The target is an ANR family transcriptional regulator from Candidatus Sodalis pierantonius.

Target sequence: MNRSLYAHIADSAARCERHGHFDEAESLWRQASEQAVQQENRDWTALRARVCESRRRFLAACPARVKNGGVA

Starting nanobody, numbered sequentially along the chain: QVQLQESGGGLVQAGDSLRLSCAASGRTVILFTMGWFRQAPGKEREFVAGIELSDGSTHYADFVKGRFTISRDNVKNTVYLQMNSLKPEDTAVYYCAALIGLRPSPTPEDYFYWGQGTQVTVSS

Computed backbone of the complex, before any changes:
């Protein structure tokens, strides 16, 4: 079954966010927002992007959060 | 990696009820909106019902006409489809699907994860 571009990008964004790769996840959520057909999903993915931006900036401001040589 | 497992299908008679379950596992993120689709022989897969991620709002295809109810147990990561007043035309393989987003879509291609399906057969 062929999946839409939205489905592919959103899956990649969610994977990156789960693994703490917030810079990559932010970019992917914004791309998913551009592909979403339904306005509710456009707004939601844009919100996810802003969440990832905040998480990235928080980690940059708090270096002591890094454990065991990296983010899990 | 998300895995979806449907259960509850079977052979019933017209007018009977069935309850389908769909358990999500494999380090499921809470970012999924869940839905049910069905596919009868020789037909395209069609949307049956969906439940929104955030507030649990439900969406139904017109043919449901109040006979089916979707619900979710967030603790168990399980979605249910209660099917009442079953008719022979409800005979199909029923698929659980997950969409990363807030609102269910009637478009199957927007769902990245799918179960293997459970057969529902309604005899006249």
């Amino acid at each position: 079954m062929n999946r839409s571009l939205y489905a592919h990008i959103a899956d990649s964004a969610a994977r990156c966010e789960r693994h703490g790769h917030f810079d990559e996840a932010e970019s992917l959520w914004r791309q998913a927002s551009e592909q979403a057909v339904q306005q509710e999903n456009r707004d939601w993915t844009a919100l996810r992007a802003r969440v990832c931006e905040s998480r990235r900036r928080f980690l940059a401001a708090c270096p002591a959060r890094v454990k065991n040589g990296g983010v899990a | 990696q998300v895995q979806l497992q449907e259960s509850g299908g079977g052979l019933v008679q017209a007018g009977d009820s069935l309850r389908l379950s769909c358990a999500a596992s494999g380090r499921t993120v809470i970012l999924f909106t869940m839905g049910w689709f069905r596919q009868a022989p020789g037909k395209e897969r069609e949307f049956v019902a969906g439940i929104e991620l955030s507030d649990g709002s439900t969406h139904y295809a017109d043919f449901v006409k109040g006979r089916f109810t979707i619900s979710r147990d967030n603790v168990k990561n399980t979605v249910y489809l209660q099917m009442n007043s079953l008719k022979p035309e409800d005979t199909a393989v029923y698929y659980c699907a997950a969409l990363i987003g807030l609102r269910p879509s009637p478009t199957p291609e927007d769902y990245f994860y799918w179960g293997q399906g459970t057969q529902v057969t309604v005899s006249s």

Every structure and binding outcome here is a computed prediction, not a measurement.

The first candidate changes the binder's Ile100 to Lys. This CDR3 isoleucine rests against target Ala10, Asp11, Trp29 and Trp44, and its backbone hydrogen-bonds to target Tyr6. What follows for predicted binding is severe impairment, so the starting design remains the incumbent. No reliable bound arrangement emerges. Although Asp11 is nearby, the patch is largely nonpolar and probably accommodates a charge poorly.

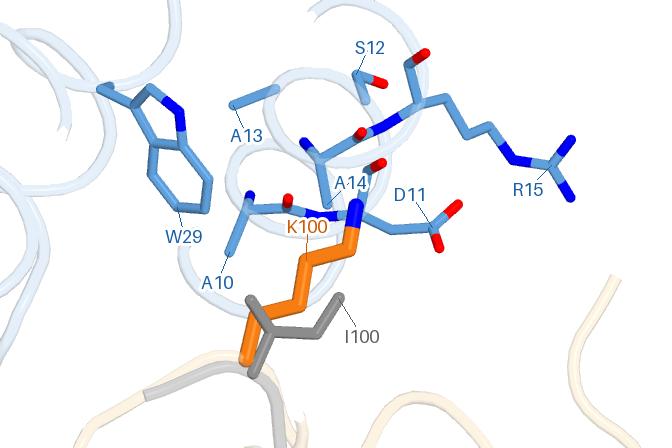
Ile100 to Lys, overlaid on the incumbent's pose near target Ala10, Asp11 and Trp29, with the old side chain gray, the new one orange and target residues blue. Throughout, dashed lines are the polar contacts of just the one model drawn; some don't hold up in repeat predictions, and the text doesn't count them.

Next comes Gly101 to Ala, at a CDR3 residue that only grazes target Tyr6, Asn41 and Trp44. The variant's modelled binding badly underperforms the incumbent's, and its placement is uncertain. Even a methyl group may be too much here, or the loop may need backbone angles that only glycine adopts easily.

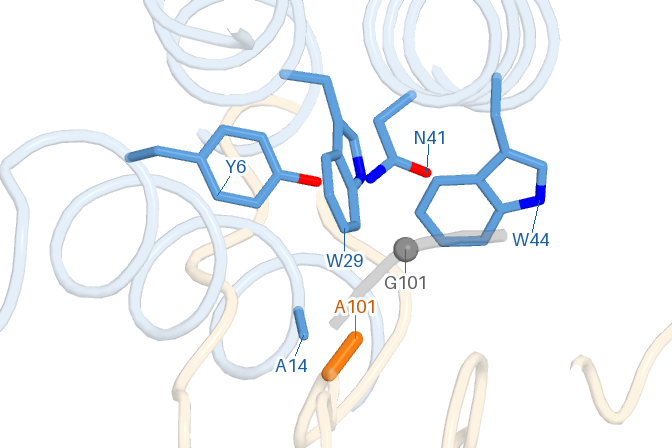
Gly101 to Ala on the incumbent's pose, with target Tyr6, Asn41 and Trp44.

Another candidate takes Tyr111 to Lys. This CDR3 tyrosine has just a glancing contact with target Arg3. The result is a large loss of predicted affinity, with no dependable model of the complex. So faint a contact does not explain the loss; perhaps the ring supports the binder's own loop.

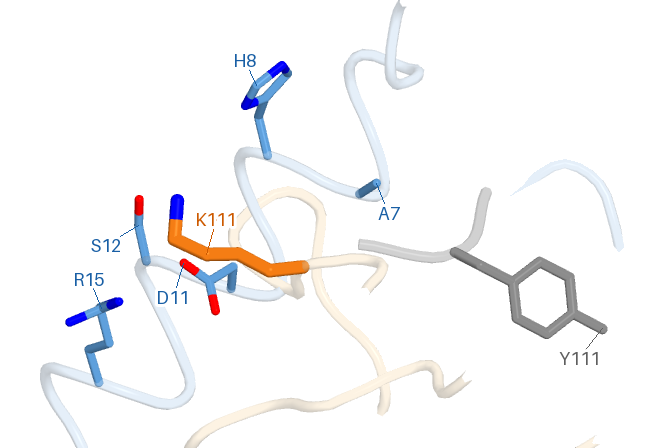
Tyr111 to Lys on the incumbent's pose, with target His8, Asp11 and Arg15.

Two CDR3 replacements now come together, Leu99 to Ala and Arg103 to Tyr. The leucine brushes target Tyr6 and Asn41. The arginine lies against target Gln38 and Glu40, forms a salt bridge with Glu40 and hydrogen-bonds through its backbone to Asn41. As far as predicted binding goes, the pair is highly detrimental. There is no trustworthy complex to inspect, and this candidate alone cannot tell us which replacement matters.

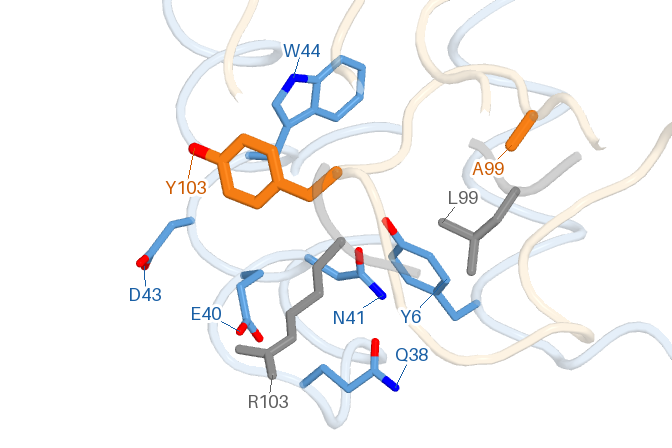
Leu99 to Ala and Arg103 to Tyr, with target Tyr6, Gln38, Glu40 and Asn41.

Consider Glu109 to Tyr, also in CDR3. The glutamate sits against target Arg3 and Ser4, with backbone hydrogen bonds to Ser4. In computed binding, the comparison is roughly a tie, and the incumbent stays. Tyrosine preserves those contacts and adds one with target Asn2. The position probably tolerates such a different side chain because its hydrogen bonds come from the main chain.

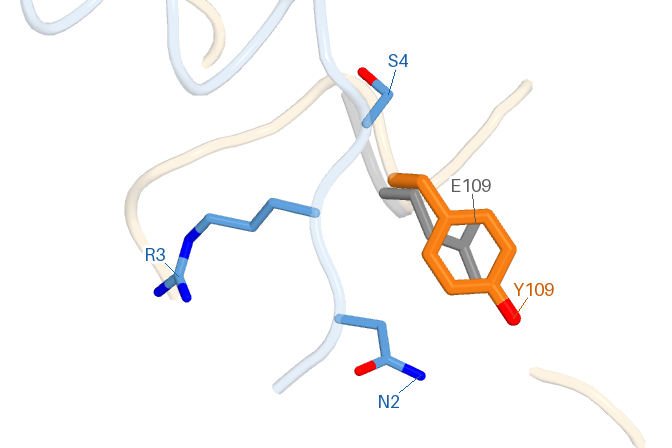
Glu109 to Tyr, with target Asn2, Arg3 and Ser4.

The next replacement is Pro104 to Leu, where the CDR3 backbone hydrogen-bonds to target Gln38. With leucine, the modelled complex seems far more loosely bound and has no well-defined geometry. Leucine could in principle make the same backbone bond, so the likelier cost is losing proline's restraint on the loop.

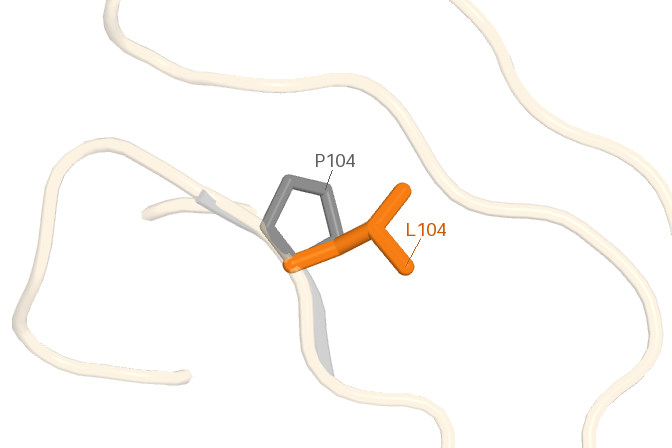
Pro104 to Leu, with no target residue close enough to be drawn.

Moving to CDR2, we change Ser54 to Lys. The serine has no persistent contact with the target. Predicted binding is sharply impaired, and the nanobody cannot be placed with confidence. The contacts offer no explanation, but note that a residue without a target partner is not necessarily free to vary.

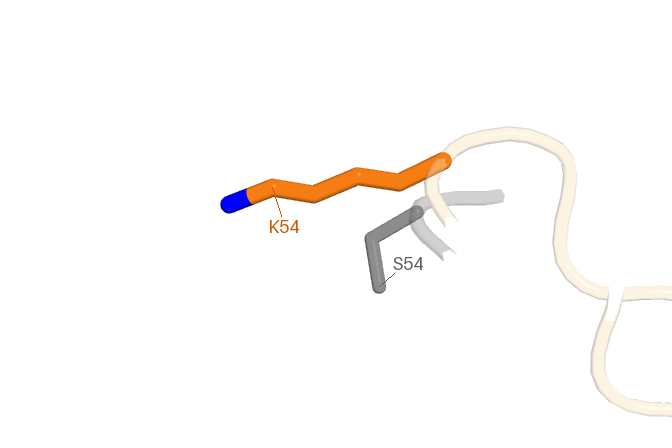
Ser54 to Lys on the incumbent's pose, with no target residue near enough to show.

Back in CDR3, Gly101 to Val is paired with Glu109 to Ser. The glycine lightly touches target Tyr6, Asn41 and Trp44, while the glutamate meets Arg3 and bonds through its backbone to Ser4. This variant is predicted to fall far short of the incumbent, without settling into a clear binding mode. Valine is the stronger suspect, since position 101 does not tolerate even alanine, though neither replacement is tested alone.

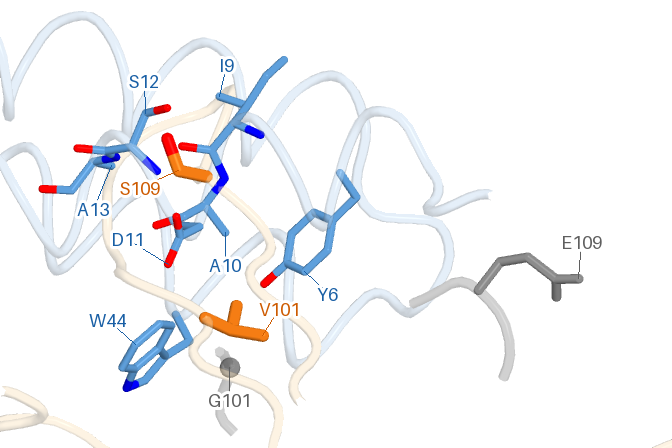
Gly101 to Val and Glu109 to Ser on the incumbent's pose, with target Tyr6, Ala10 and Trp44.

Now take Leu102 to Lys with Tyr113 to Thr, both in CDR3. The leucine leans on target Trp44 and makes a backbone hydrogen bond to Asn41; the tyrosine hydrogen-bonds to target Asp11. Expected affinity drops steeply, and the bound structure is unresolved. Lysine may be a poor substitute against the tryptophan ring, and threonine may be too short to reach Asp11. Either could account for the loss.

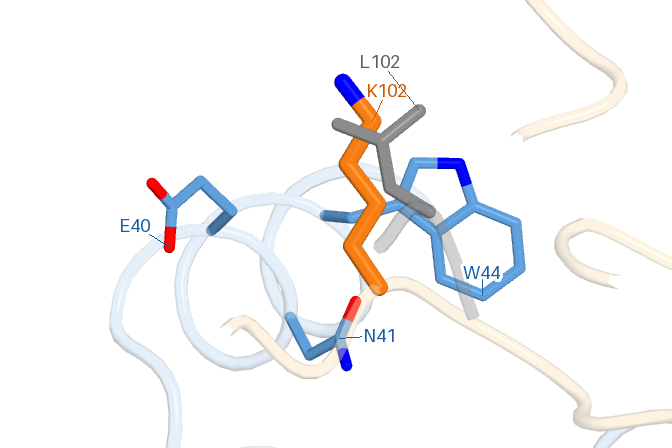
Leu102 to Lys on the incumbent's pose, with target Glu40, Asn41 and Trp44.

A single replacement, Tyr113 to Ser, again alters the binder residue that hydrogen-bonds to target Asp11. For predicted binding it is strongly detrimental, leaving no credible docked arrangement. Serine keeps a hydroxyl but holds it much closer to the backbone, which suggests that tyrosine's reach, or the ring itself, is what counts.

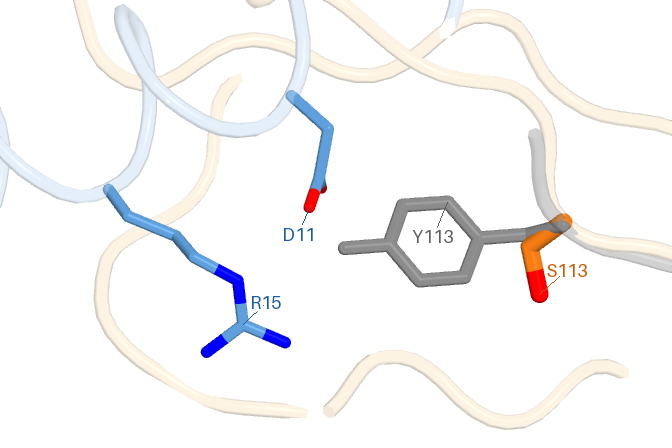
Tyr113 to Ser on the incumbent's pose, with target Asp11 and Arg15.

Arg103 to Tyr now appears by itself. Recall that the arginine lies against target Gln38 and Glu40, with a salt bridge to the latter. In predicted binding, the advantage goes to the variant by a wide margin, and it becomes the incumbent. Tyrosine gives up the salt bridge but keeps the packing and the backbone bond to target Asn41. Meanwhile, binder Ser105 takes over from Pro104 in hydrogen-bonding to Gln38.

The ring may seat this stretch of loop better, and an exposed salt bridge is often worth little because water competes for both charges. We can also infer that the earlier paired loss comes from Leu99 to Ala, at least in that combination.

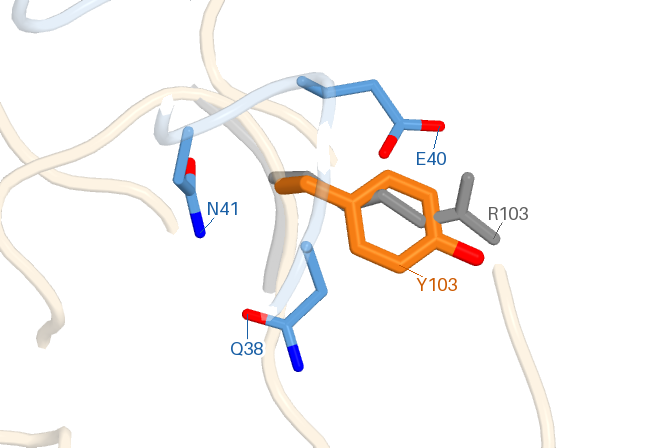
Arg103 to Tyr, with target Gln38, Glu40 and Asn41.

With Tyr103 carried forward, the next candidate combines Asp110 to Thr and Phe112 to Tyr in CDR3. The aspartate hydrogen-bonds to target Ser4. The phenylalanine nestles against target Arg3, Ala7, His8 and Asp11, with a backbone bond to Arg3. The computed complex seems much more loosely bound, and its arrangement is doubtful. Threonine may miss the bond to Ser4, or the added hydroxyl may crowd a snug site; the pair does not separate these possibilities.

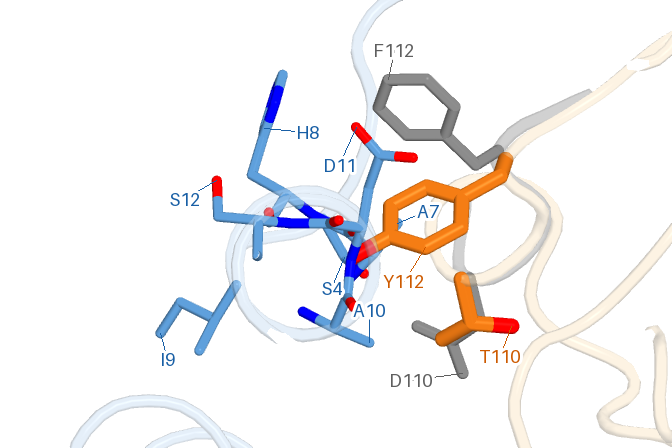
Asp110 to Thr and Phe112 to Tyr on the incumbent's pose, with target Ser4, Ala7, His8 and Asp11.

The binder is next changed by Leu102 to Ser and Tyr111 to Arg. The leucine rests on target Trp44 and bonds through its backbone to Asn41, whereas the tyrosine only skims Arg3. What follows is a major impairment of predicted binding, again without a reliable structure. Serine offers little surface to Trp44, and arginine echoes the unfavorable lysine at 111, so both may contribute.

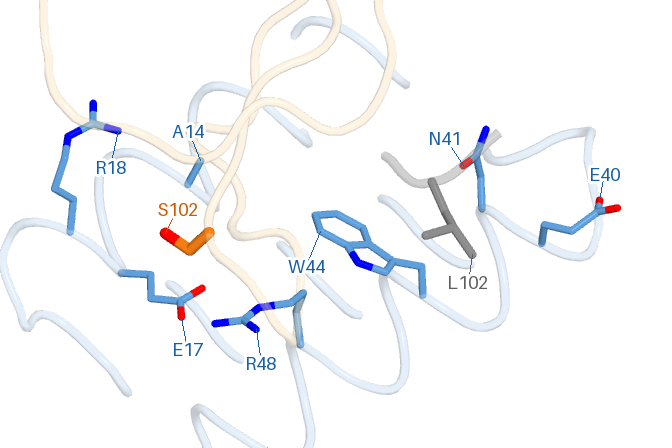
Leu102 to Ser on the incumbent's pose, with target Glu40, Asn41 and Trp44.

We return to the isoleucine that contacts target Ala10, Asp11, Trp29 and Trp44, this time with Ile100 to Phe. The variant's modelled binding underperforms the incumbent's. Phenylalanine keeps the backbone bond to target Tyr6 and reaches Ala14, but loses Trp29. Binder Glu52 also comes close to the like-charged target Glu40. The ring seems to fit the patch differently from a branched chain, at some cost in this background.

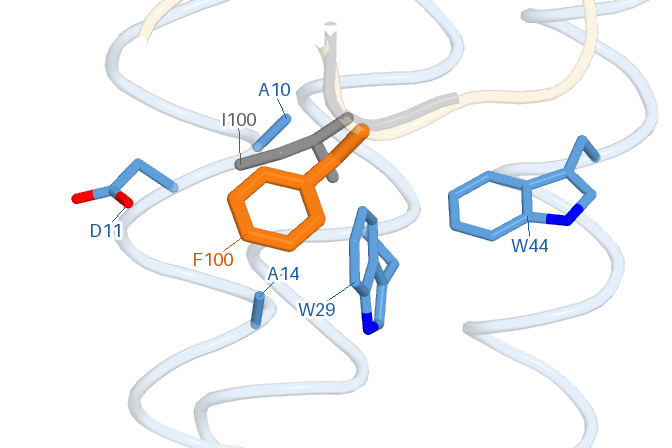
Ile100 to Phe, with target Ala10, Asp11, Ala14, Trp29 and Trp44.

Another pairing is Ile30 to Tyr in CDR1 with Leu102 to Met in CDR3. The isoleucine has no lasting target contact, while the leucine has its contacts with target Trp44 and Asn41. Predicted affinity shows a gain, and this candidate becomes the incumbent, retaining Tyr103. Tyr30 hydrogen-bonds to target Glu17, and binder Thr28 now touches target Ala14. Methionine keeps leucine's contacts and extends to target Glu40. A new CDR1 anchor and a more flexible nonpolar chain are both plausible benefits, but neither can be credited separately.

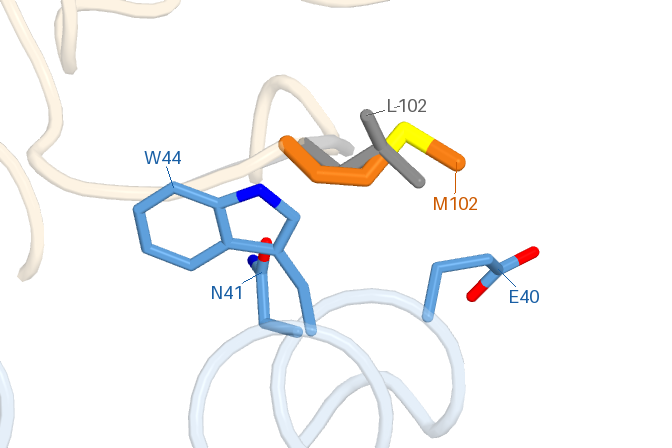
Leu102 to Met, with target Glu40, Asn41 and Trp44.

On this background we try Ile100 to Phe together with Tyr103 to Arg. The isoleucine now contacts target Ala10, Asp11, Ala14 and Trp29, and the tyrosine lies against target Gln38 and Glu40. As far as predicted binding goes, the pair is about neutral, so the incumbent stays. Phe100 and binder Leu31 both lose contact with target Trp29. Arg103 restores the salt bridge to Glu40, and the bond to Gln38 passes from binder Ser105 back to Pro104.

Earlier comparisons favor both isoleucine and tyrosine, and the contacts do not explain this parity. The preferences at these positions apparently depend on the surrounding sequence.

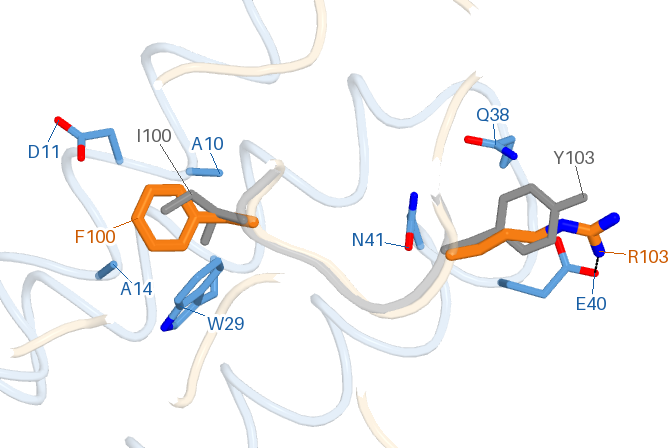
Ile100 to Phe and Tyr103 to Arg, with target Ala10, Ala14, Trp29, Gln38 and Glu40.

The best design overall carries Ile30 to Tyr, Leu102 to Met and Arg103 to Tyr. Its interface is modelled confidently, and it is predicted to bind far better than the starting nanobody.

Final sequence: QVQLQESGGGLVQAGDSLRLSCAASGRTVYLFTMGWFRQAPGKEREFVAGIELSDGSTHYADFVKGRFTISRDNVKNTVYLQMNSLKPEDTAVYYCAALIGMYPSPTPEDYFYWGQGTQVTVSS

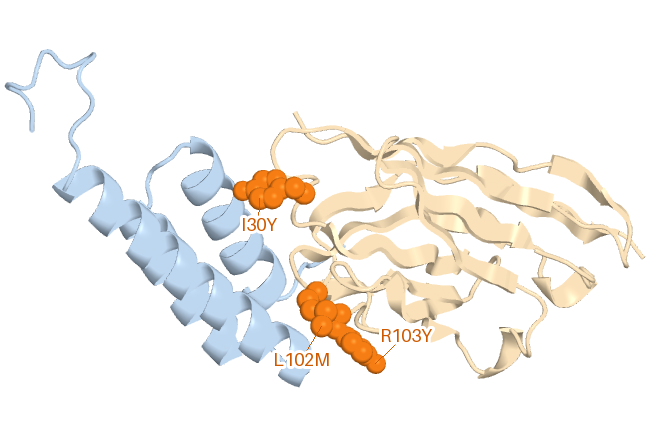
The whole final complex, with the target pale blue, the binder pale orange and the side chains that differ from the start as orange spheres.

What does this target want from a binder? The predictions favor a CDR3 that covers the target's nonpolar helical surface with uncharged side chains. That means isoleucine at binder position 100, against target Ala10, Ala14 and Trp29, and leucine or methionine at 102, against Trp44. Tyrosine at 103 is favored beside target Gln38 and Glu40, although arginine does as well in one combination.

Toward the target's N-terminus, the favored design keeps binder Phe112 against Ala7 and His8, Tyr113 bonded to Asp11, and Asp110 bonded to Ser4. Position 109 works largely through its backbone and accepts glutamate or tyrosine. In CDR1, Tyr30 adds a bond to target Glu17, though its benefit is seen only alongside Met102.

The predictions argue against lysine at binder positions 54, 100 and 111, a short side chain at 113 and, less certainly, polar residues at 102. They also favor leaving Leu99, Gly101 and Pro104 alone: like Tyr111, these touch the target only modestly but may hold the loop in its binding shape.